# Design review: a nanobody against an actinomycete antibiotic biosynthesis monooxygenase

## The starting design

The starting design was a 118-residue nanobody (VHH) set against an antibiotic biosynthesis monooxygenase from Actinomycetes, whose sequence here may represent one domain. All structures and effects on binding came from computational prediction, with nothing measured at the bench.

Target: MYEEVTMTGDAAAPGSAHALINRLTTKPGQRGRVVEILIESGRRFDDNPACLLYLVTEAADDPDVIWVTDLWTSRQEHQTALADPALRPYIEQAMPLLVGMPEQIPVRPVGGKTPLAGM

Starting nanobody: QVQLQESGGGLVQAGGSLRLSCAASGSISDSDIMGWYRQAPGKEREFVAAISSSGSTNYADSVKGRFTISRDNAKNTVYLQMNSLKPEDTAVYYCAVLRLETGPKGYWGQGTQVTVSS

Predicted structure:
Amino acid sequence: MYEEVTMTGDAAAPGSAHALINRLTTKPGQRGRVVEILIESGRRFDDNPACLLYLVTEAADDPDVIWVTDLWTSRQEHQTALADPALRPYIEQAMPLLVGMPEQIPVRPVGGKTPLAGM
Amino acid sequence: QVQLQESGGGLVQAGGSLRLSCAASGSISDSDIMGWYRQAPGKEREFVAAISSSGSTNYADSVKGRFTISRDNAKNTVYLQMNSLKPEDTAVYYCAVLRLETGPKGYWGQGTQVTVSS
């Protein structure tokens, strides 16, 4: 098990910051298309101040794996954002290109050089 | 937590039908998407069908017109009616749920074997 360790950090607002690391595995040859869907759907968060980070990355050692790292001001704001019906068409486009459902690794942000500074 | 229990698999002759069921325990909100994937021996797992809580459906091309997905939100149960079965439909079928309430987190069932003989 790997934990992020911080030397120091500011306390979050009354709602604790909420972080997630999601692993998506695509059908061979489909990673690029799923990345496009994830980036386009993520534009829904561009004007949402509760979304502090939405980072889509491709695994360097596995051509079929995407890692998505999210950071939100609270669990509740994240839940509200995901309930937006505008996201459903993107989820429906992506599901056939995946070999399974996203695997989510719950993590607790503790600090570092991050958008969390001065939260 | 969400736990998934599949049933309805078995052995059937080509041209026959089977109905798979998957009951979900735990809390499933209206925003959850339920579906099925399958994996044949020596092949990658592949998408079969999905249904949103509002009833919007999506199917893999290989099953369109033969398979029908439906759900009973009151029972937290998804069904896959499989008609006109072919030997290439032979696979382990996995129930899947995407739970959006706690973030986009996926859950899998244990799988149920479907074998289609010629």

Numbering runs sequentially along each chain and follows no antibody scheme.

The binder's framework covered a largely nonpolar stretch of the target. Binder F47 lay on target M95 and P96, while Y37 and W108 rested against the loop around target G100 and M101, with Y37 also hydrogen-bonding to the M95 backbone. Binder I33 in CDR1 and A50 in CDR2 met target M95 too, and N58 bonded to the target's E92 backbone. From CDR3, A96 and L98 pressed on target M101, L100 met target I91, and the main chain bonded to target Q79 and P102.

Each round made substitutions in the nanobody and compared the result with the running best.

## Round 1: L100D/T102P

L100D/T102P made the modelled interaction much weaker. In CDR3, L100 had rested on target I91, while T102 only brushed target L20, Q79 and Q104. The variant had no reliable placement. A charge beside isoleucine or a proline constraining the loop could each have been responsible.

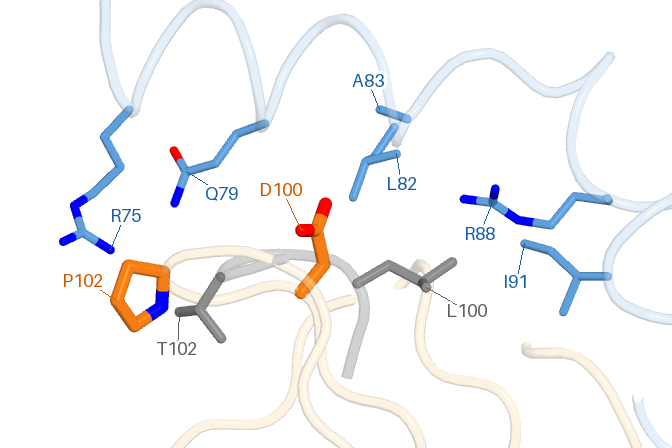
L100D/T102P laid onto the earlier pose near target Q79, R88 and I91, with old side chains gray, new ones orange and target residues blue. The close-ups each come from a single predicted structure, whose polar contacts are dashed; the description keeps to bonds found in a majority of the models.

## Round 2: S52Y/T102E

With S52Y/T102E, the modelled interaction grew stronger, and the pair entered the running best. CDR2's S52 had hardly reached target E92, whereas the larger tyrosine lay against it. In CDR3, E102 bonded through its backbone to target Q104, and G103 did likewise with target H78. Binder N58 gained target P96 as A50 left target M95. Neither substitution could be credited alone.

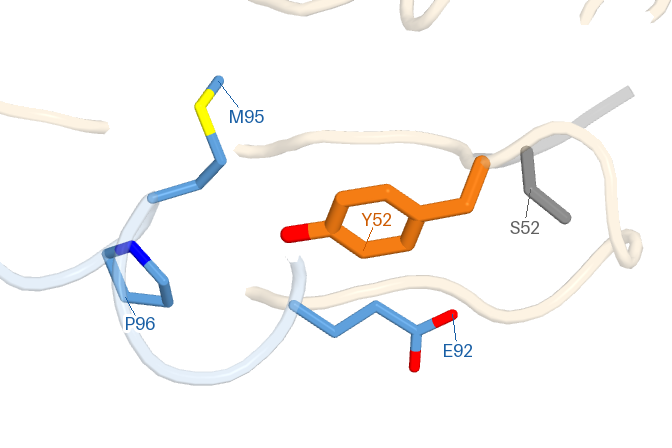
S52Y beside target E92, M95 and P96.

## Round 3: S53T/L100Y

The modelled interaction weakened with S53T/L100Y. CDR2's S53 had grazed target R88, and threonine found no lasting partner. Y100 kept leucine's contact with target I91, but binder G103 lost its bond to target H78. The bulkier ring may have displaced CDR3.

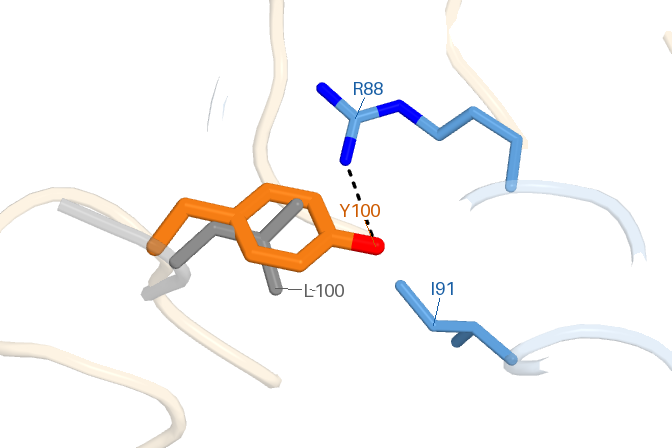
L100Y near target R88 and I91.

## Round 4: E101L/G103W

E101L/G103W, both in CDR3, gave a weaker modelled interaction. L101 lay against target Q79 and A83 in place of a backbone hydrogen bond to Q79. W103 only skimmed target Q104 and lacked glycine's bond to H78. The added nonpolar contact apparently did not repay these losses.

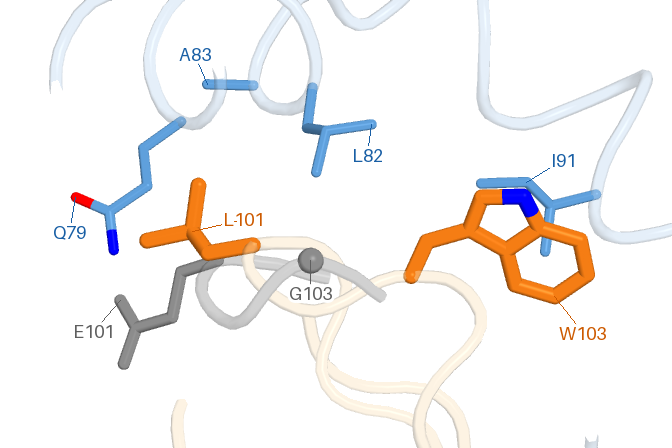
E101L/G103W near target Q79, L82 and A83, with the old binder laid onto the new pose.

## Round 5: G103Y

On its own, G103Y weakened the modelled interaction. The tyrosine settled against target L20 and Q104, but the backbone bond to target H78 disappeared. This suggested that the path of the CDR3 main chain mattered more here than extra side-chain surface.

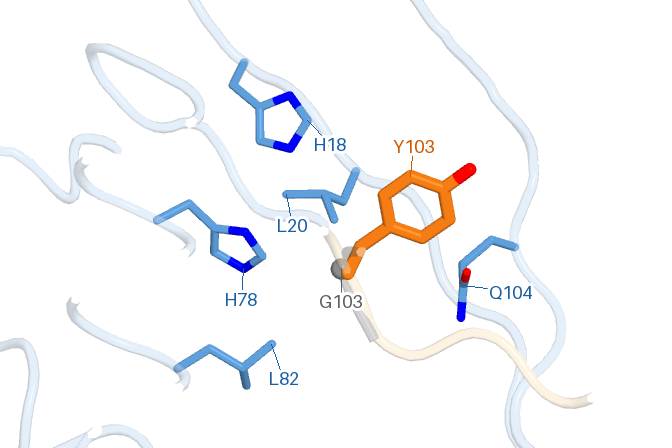
G103Y among target L20, H78 and Q104.

## Round 6: G103S

G103S also left the modelled interaction weaker. Serine made only a glancing contact with target Q104, and the backbone bonds from binder 103 to target H78 and from binder E102 to target Q104 both went. Such a small side chain argued against bulk as the whole explanation. Glycine can adopt backbone angles that other residues disfavor, and the loop may have relied on them.

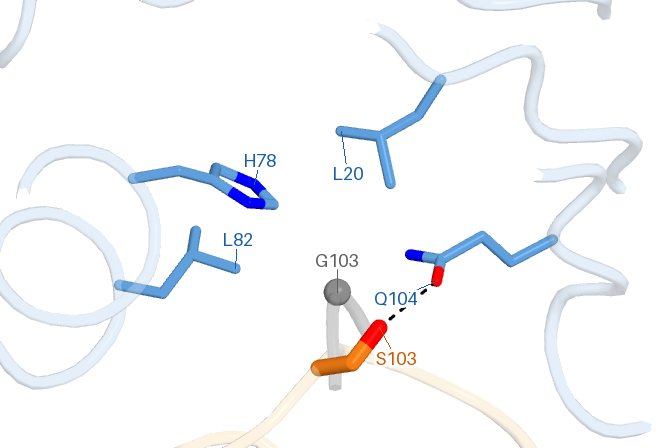
G103S near target H78, L82 and Q104.

## Round 7: G103A/K105D

A weaker modelled interaction followed G103A/K105D. A103 gave up the bond to target H78 and just brushed target Q104 and P106. CDR3 position 105 stayed peripheral as either lysine or aspartate, so losing glycine was the likelier cause, though the charge reversal could not be excluded.

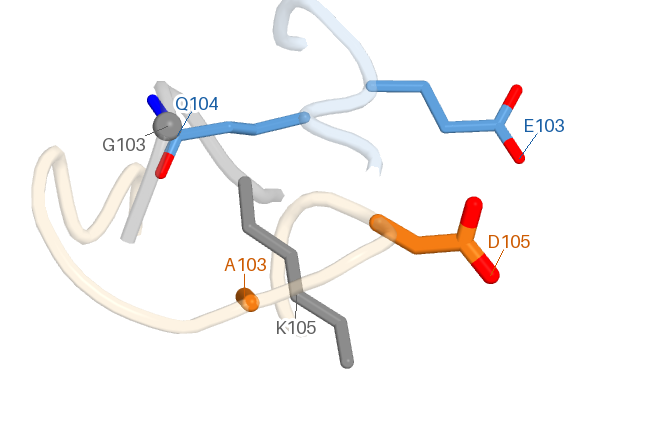
G103A/K105D beside target E103 and Q104, with the old binder laid onto the new pose.

## Round 8: L98I/G103L

Under L98I/G103L, the modelled interaction became weaker. Binder I98 kept target M101 but exchanged P102 for M95. L103 nestled against target L82 and I91, and binder P104 picked up target N22 and P102. Despite that well-matched nonpolar contact, the design again fell behind without glycine and its bond to target H78.

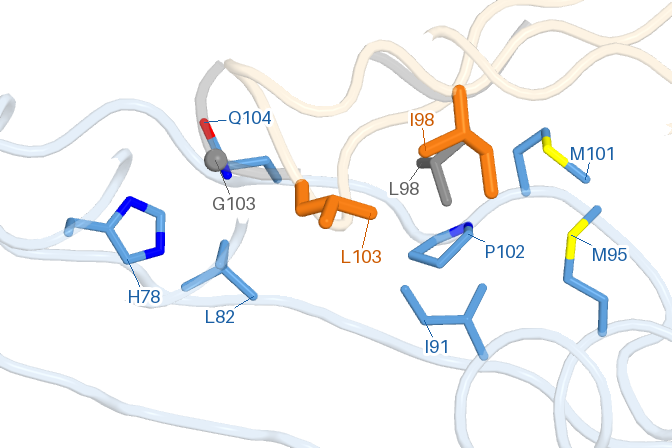
L98I/G103L among target L82, I91, M95 and M101.

## Round 9: Y52H/S56Y

Y52H/S56Y in CDR2 weakened the modelled interaction. H52 leaned on target R88, where tyrosine had covered E92. Y56 now lay against target E92, but without the hydrogen bond serine had made to it. Moving the aromatic contact along the loop may not have been worth a polar partner for that acid.

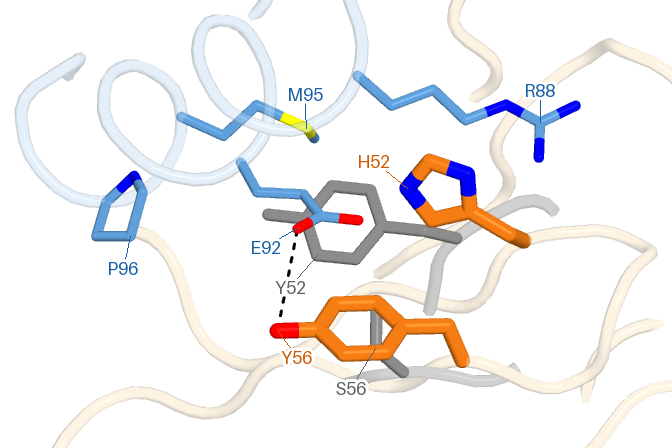
Y52H/S56Y near target R88 and E92.

## Round 10: A96I/P104L

The modelled interaction became stronger with A96I/P104L, and both CDR3 substitutions were carried forward. I96 met target M101, as alanine had. L104 traded proline's backbone bond to target Q104 for contact with I91. Binder A50 and L98 gained target M95, and L100 gained target L82.

There were losses too: binder N58 left target P96, L98 left target P102, and G103 no longer bonded to target H78, so that bond was not indispensable. Better coverage of the nonpolar helix surfaces plausibly outweighed them.

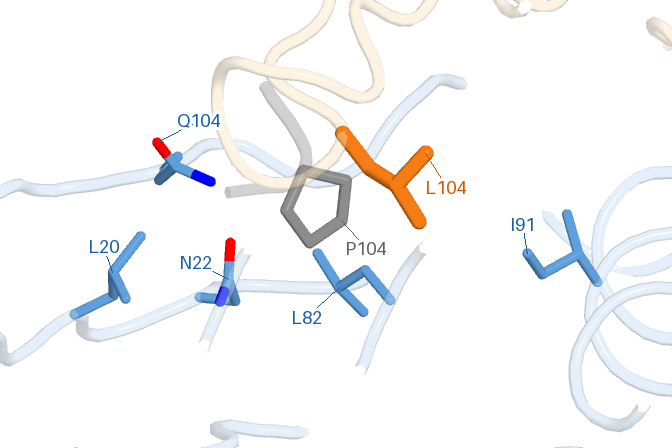
P104L near target L82, I91 and Q104.

## Round 11: I96R

I96R alone strengthened the modelled interaction, and this variant became the running best. Arginine still lay on target M101, as its long aliphatic stem allows, but the pose shifted. Binder Y37 moved its hydrogen bond from the target's M95 backbone to that of M101 and released V99 and G100. Binder I33 gained target M101, and F47 gained target G100. No salt bridge appeared, so the benefit seemed to come from reseating the nanobody around M101.

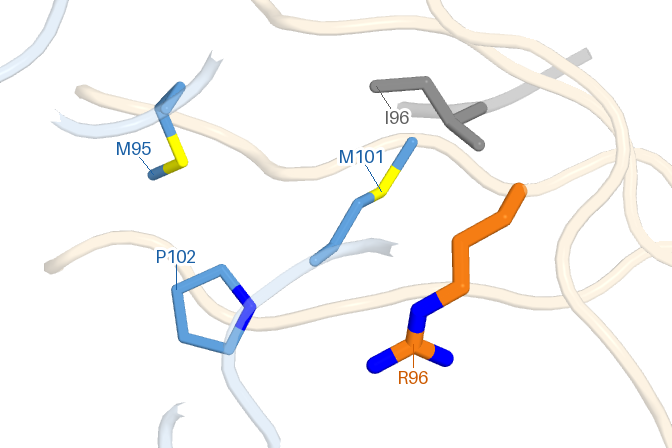
I96R beside target M95, M101 and P102.

## Round 12: Y52S/E102H

Y52S/E102H produced a weaker modelled interaction. In the shifted pose, Y52 had covered target M95 and P96 and bonded to the M95 backbone. Serine kept contact with M95 and bonded to target E92, but lost the rest. Gains from binder I33, A50 and S56, on target I91, M101 and E92 respectively, did not rescue it. Position 102 grazed target Q79 either way, which pointed toward the missing tyrosine.

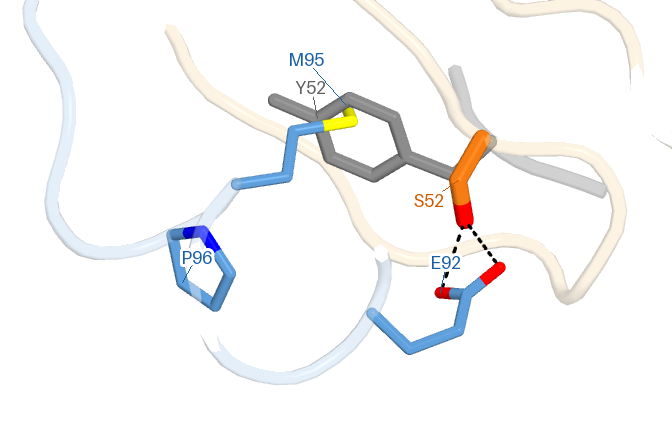
Y52S near target E92, M95 and P96.

## Round 13: E102I/G103K

The modelled interaction weakened sharply with E102I/G103K. Binder E102 had only skimmed target Q79, but G103 had by now formed a backbone bond to target Q104. No dependable pose emerged. Removing glycine fitted the earlier pattern, although the loop also lost an acid and gained a base.

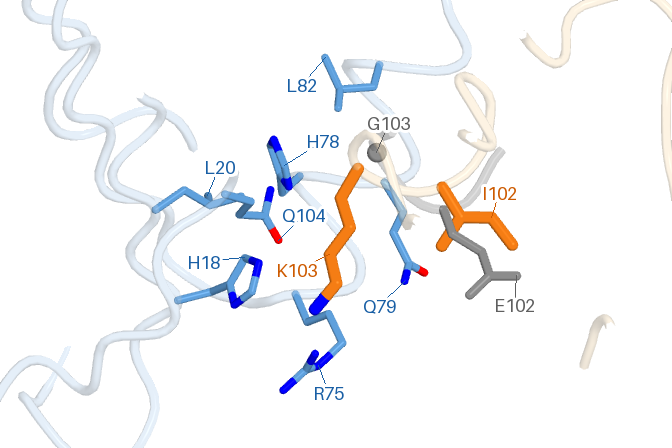
E102I/G103K near target H78, Q79 and Q104.

## Round 14: N58K/G103S

N58K/G103S made the modelled interaction far weaker. CDR2's N58 had hydrogen-bonded to target K27 and the target's L98 backbone, while G103 held target Q104. The variant could not be placed with confidence. Lysine facing K27 might have been repelled, but the simultaneous loss of glycine left the cause unresolved.

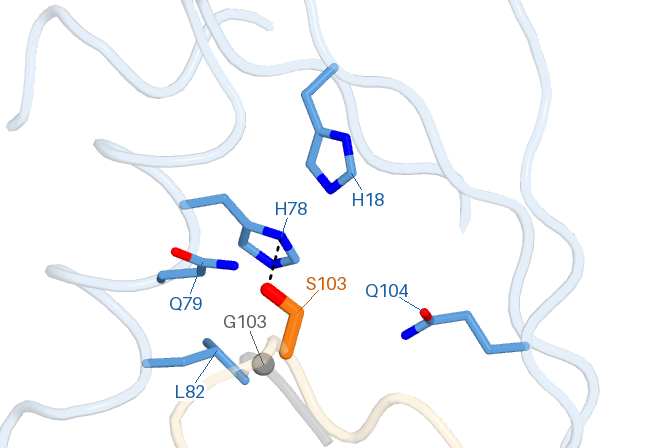
G103S near target H78, L82 and Q104.

## Round 15: S54T/R96E

After S54T/R96E, the modelled interaction was weaker. CDR2's T54 sat more firmly against target E92 than serine had, and E96 remained on target M101. These contacts did not explain the decline, though glutamate's shorter stem or opposite charge may have contributed.

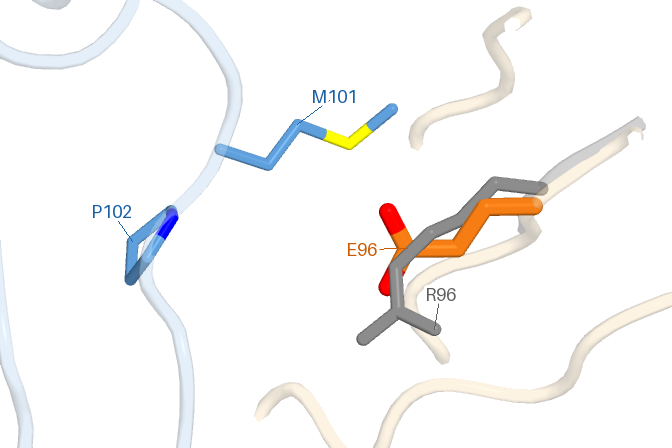
R96E beside target M101 and P102.

## Round 16: G103N

The single substitution G103N greatly weakened the modelled interaction. Asparagine kept the backbone bond to target Q104 and even added contact with target H78 and L82. The contacts thus offered no explanation, and a need for glycine's compactness or backbone freedom remained the best inference.

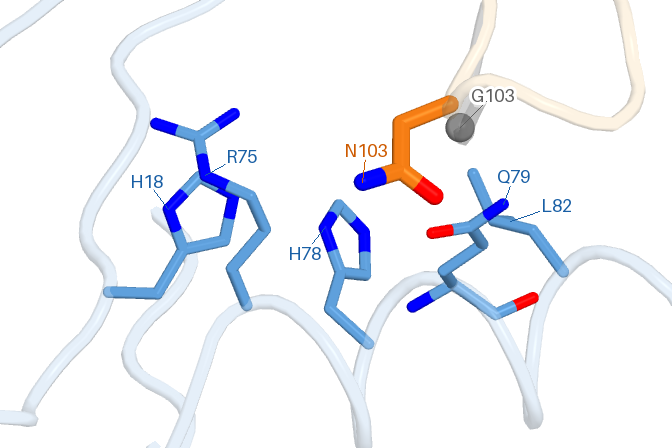
G103N near target H78, Q79 and L82.

## Round 17: S53D/S54I

S53D/S54I gave a weaker modelled interaction. Binder S53 had hydrogen-bonded to target E92, and aspartate replaced that bond with a nearby negative charge. I54 scarcely reached E92, much like serine. Repulsion together with the lost bond was the probable cost.

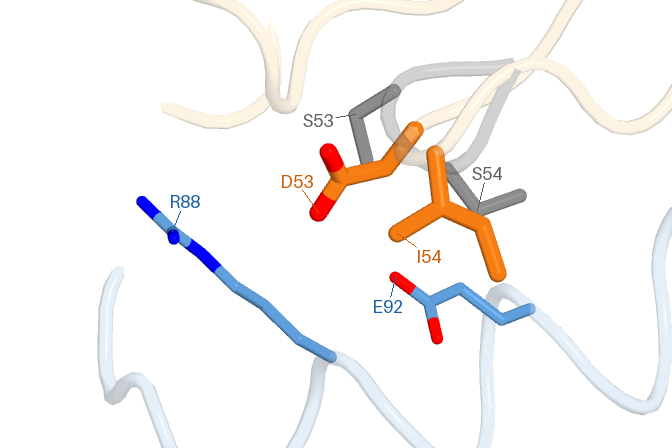
S53D/S54I near target R88 and E92.

## Round 18: Y52S/S54D

The modelled interaction lost strength with Y52S/S54D. S52 merely brushed target M95, giving up tyrosine's backbone bond and its cover of M95 and P96. D54 pressed against target E92, acid beside acid. Both changes looked unfavorable, and binder A50's new contact with target M101 did not offset them.

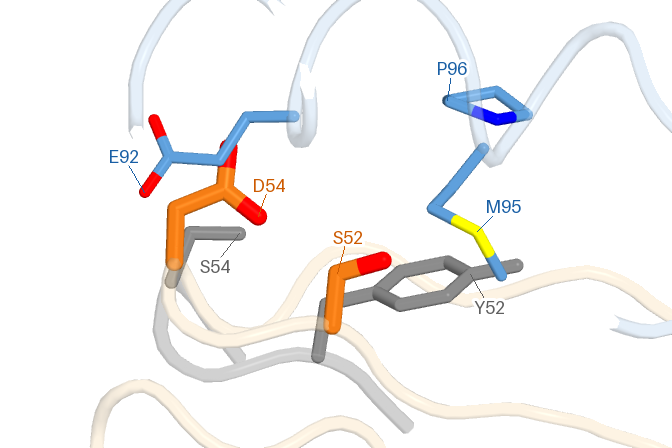
Y52S/S54D beside target E92, M95 and P96.

## Round 19: E102A/L104A

E102A/L104A left the modelled interaction much weaker. The pose shifted, with A102 and A104 making backbone bonds to target R75 and Q104, and leucine's contact with target L82 gone. Binder A50 gained target M101, but Y52 slid onto target I91 and E92, losing P96 and its bond to M95, while S53 lost its bond to target E92. Trimming CDR3 seemed to have unsettled CDR2 as well.

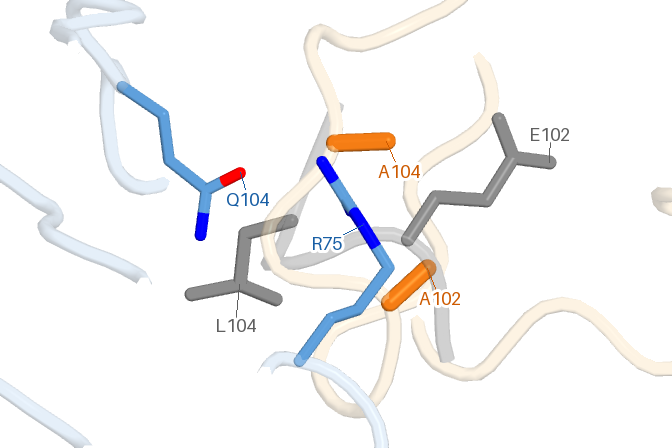
E102A/L104A near target R75 and Q104, with the old binder laid onto the new pose.

## The final design

The best design came from round 11 and carried S52Y/A96R/T102E/P104L relative to the start. Its modelled interaction was much stronger than the starting design's, and its interface was predicted with confidence.

Final nanobody: QVQLQESGGGLVQAGGSLRLSCAASGSISDSDIMGWYRQAPGKEREFVAAIYSSGSTNYADSVKGRFTISRDNAKNTVYLQMNSLKPEDTAVYYCRVLRLEEGLKGYWGQGTQVTVSS

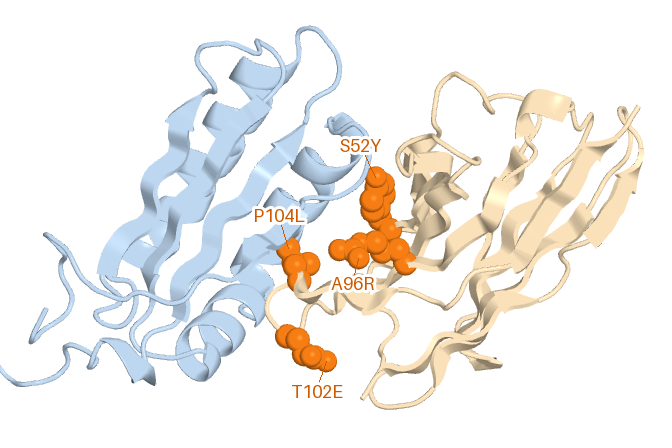
The whole final complex, with the target pale blue, the binder pale orange and side chains that differ from the start as orange spheres.

## What this target wants from a binder

The predictions favored close cover of the target's two methionines. Target M101 was enclosed by binder I33, Y37, R96 and L98, with Y37 bonding to its backbone and F47 covering the neighboring target V99 and G100. Position 96 did best with long-chained arginine. Target M95 and P96 suited tyrosine at binder position 52, which supplied both a ring and a hydrogen bond, although that position was never changed alone.

Around this core, the predictions favored small, neutral polar groups: binder S53 for target E92, and N58 for target K27 and the target's L98 backbone. Along the helices, binder L100 lay on target R88 and L104 on target L82, suggesting a preference for aliphatic side chains. Binder E102 had little final contact, and its own contribution remained uncertain.

The clearest preference was for glycine at binder position 103, whose backbone bonded to target Q104. Every design that replaced it had weaker predicted binding, even when contacts were added. With less certainty, because the substitutions came in pairs, the predictions also favored avoiding acids at binder 53 and 54 near target E92, acids at 96 and 100, lysine at 58, and smaller side chains at 52 and 104.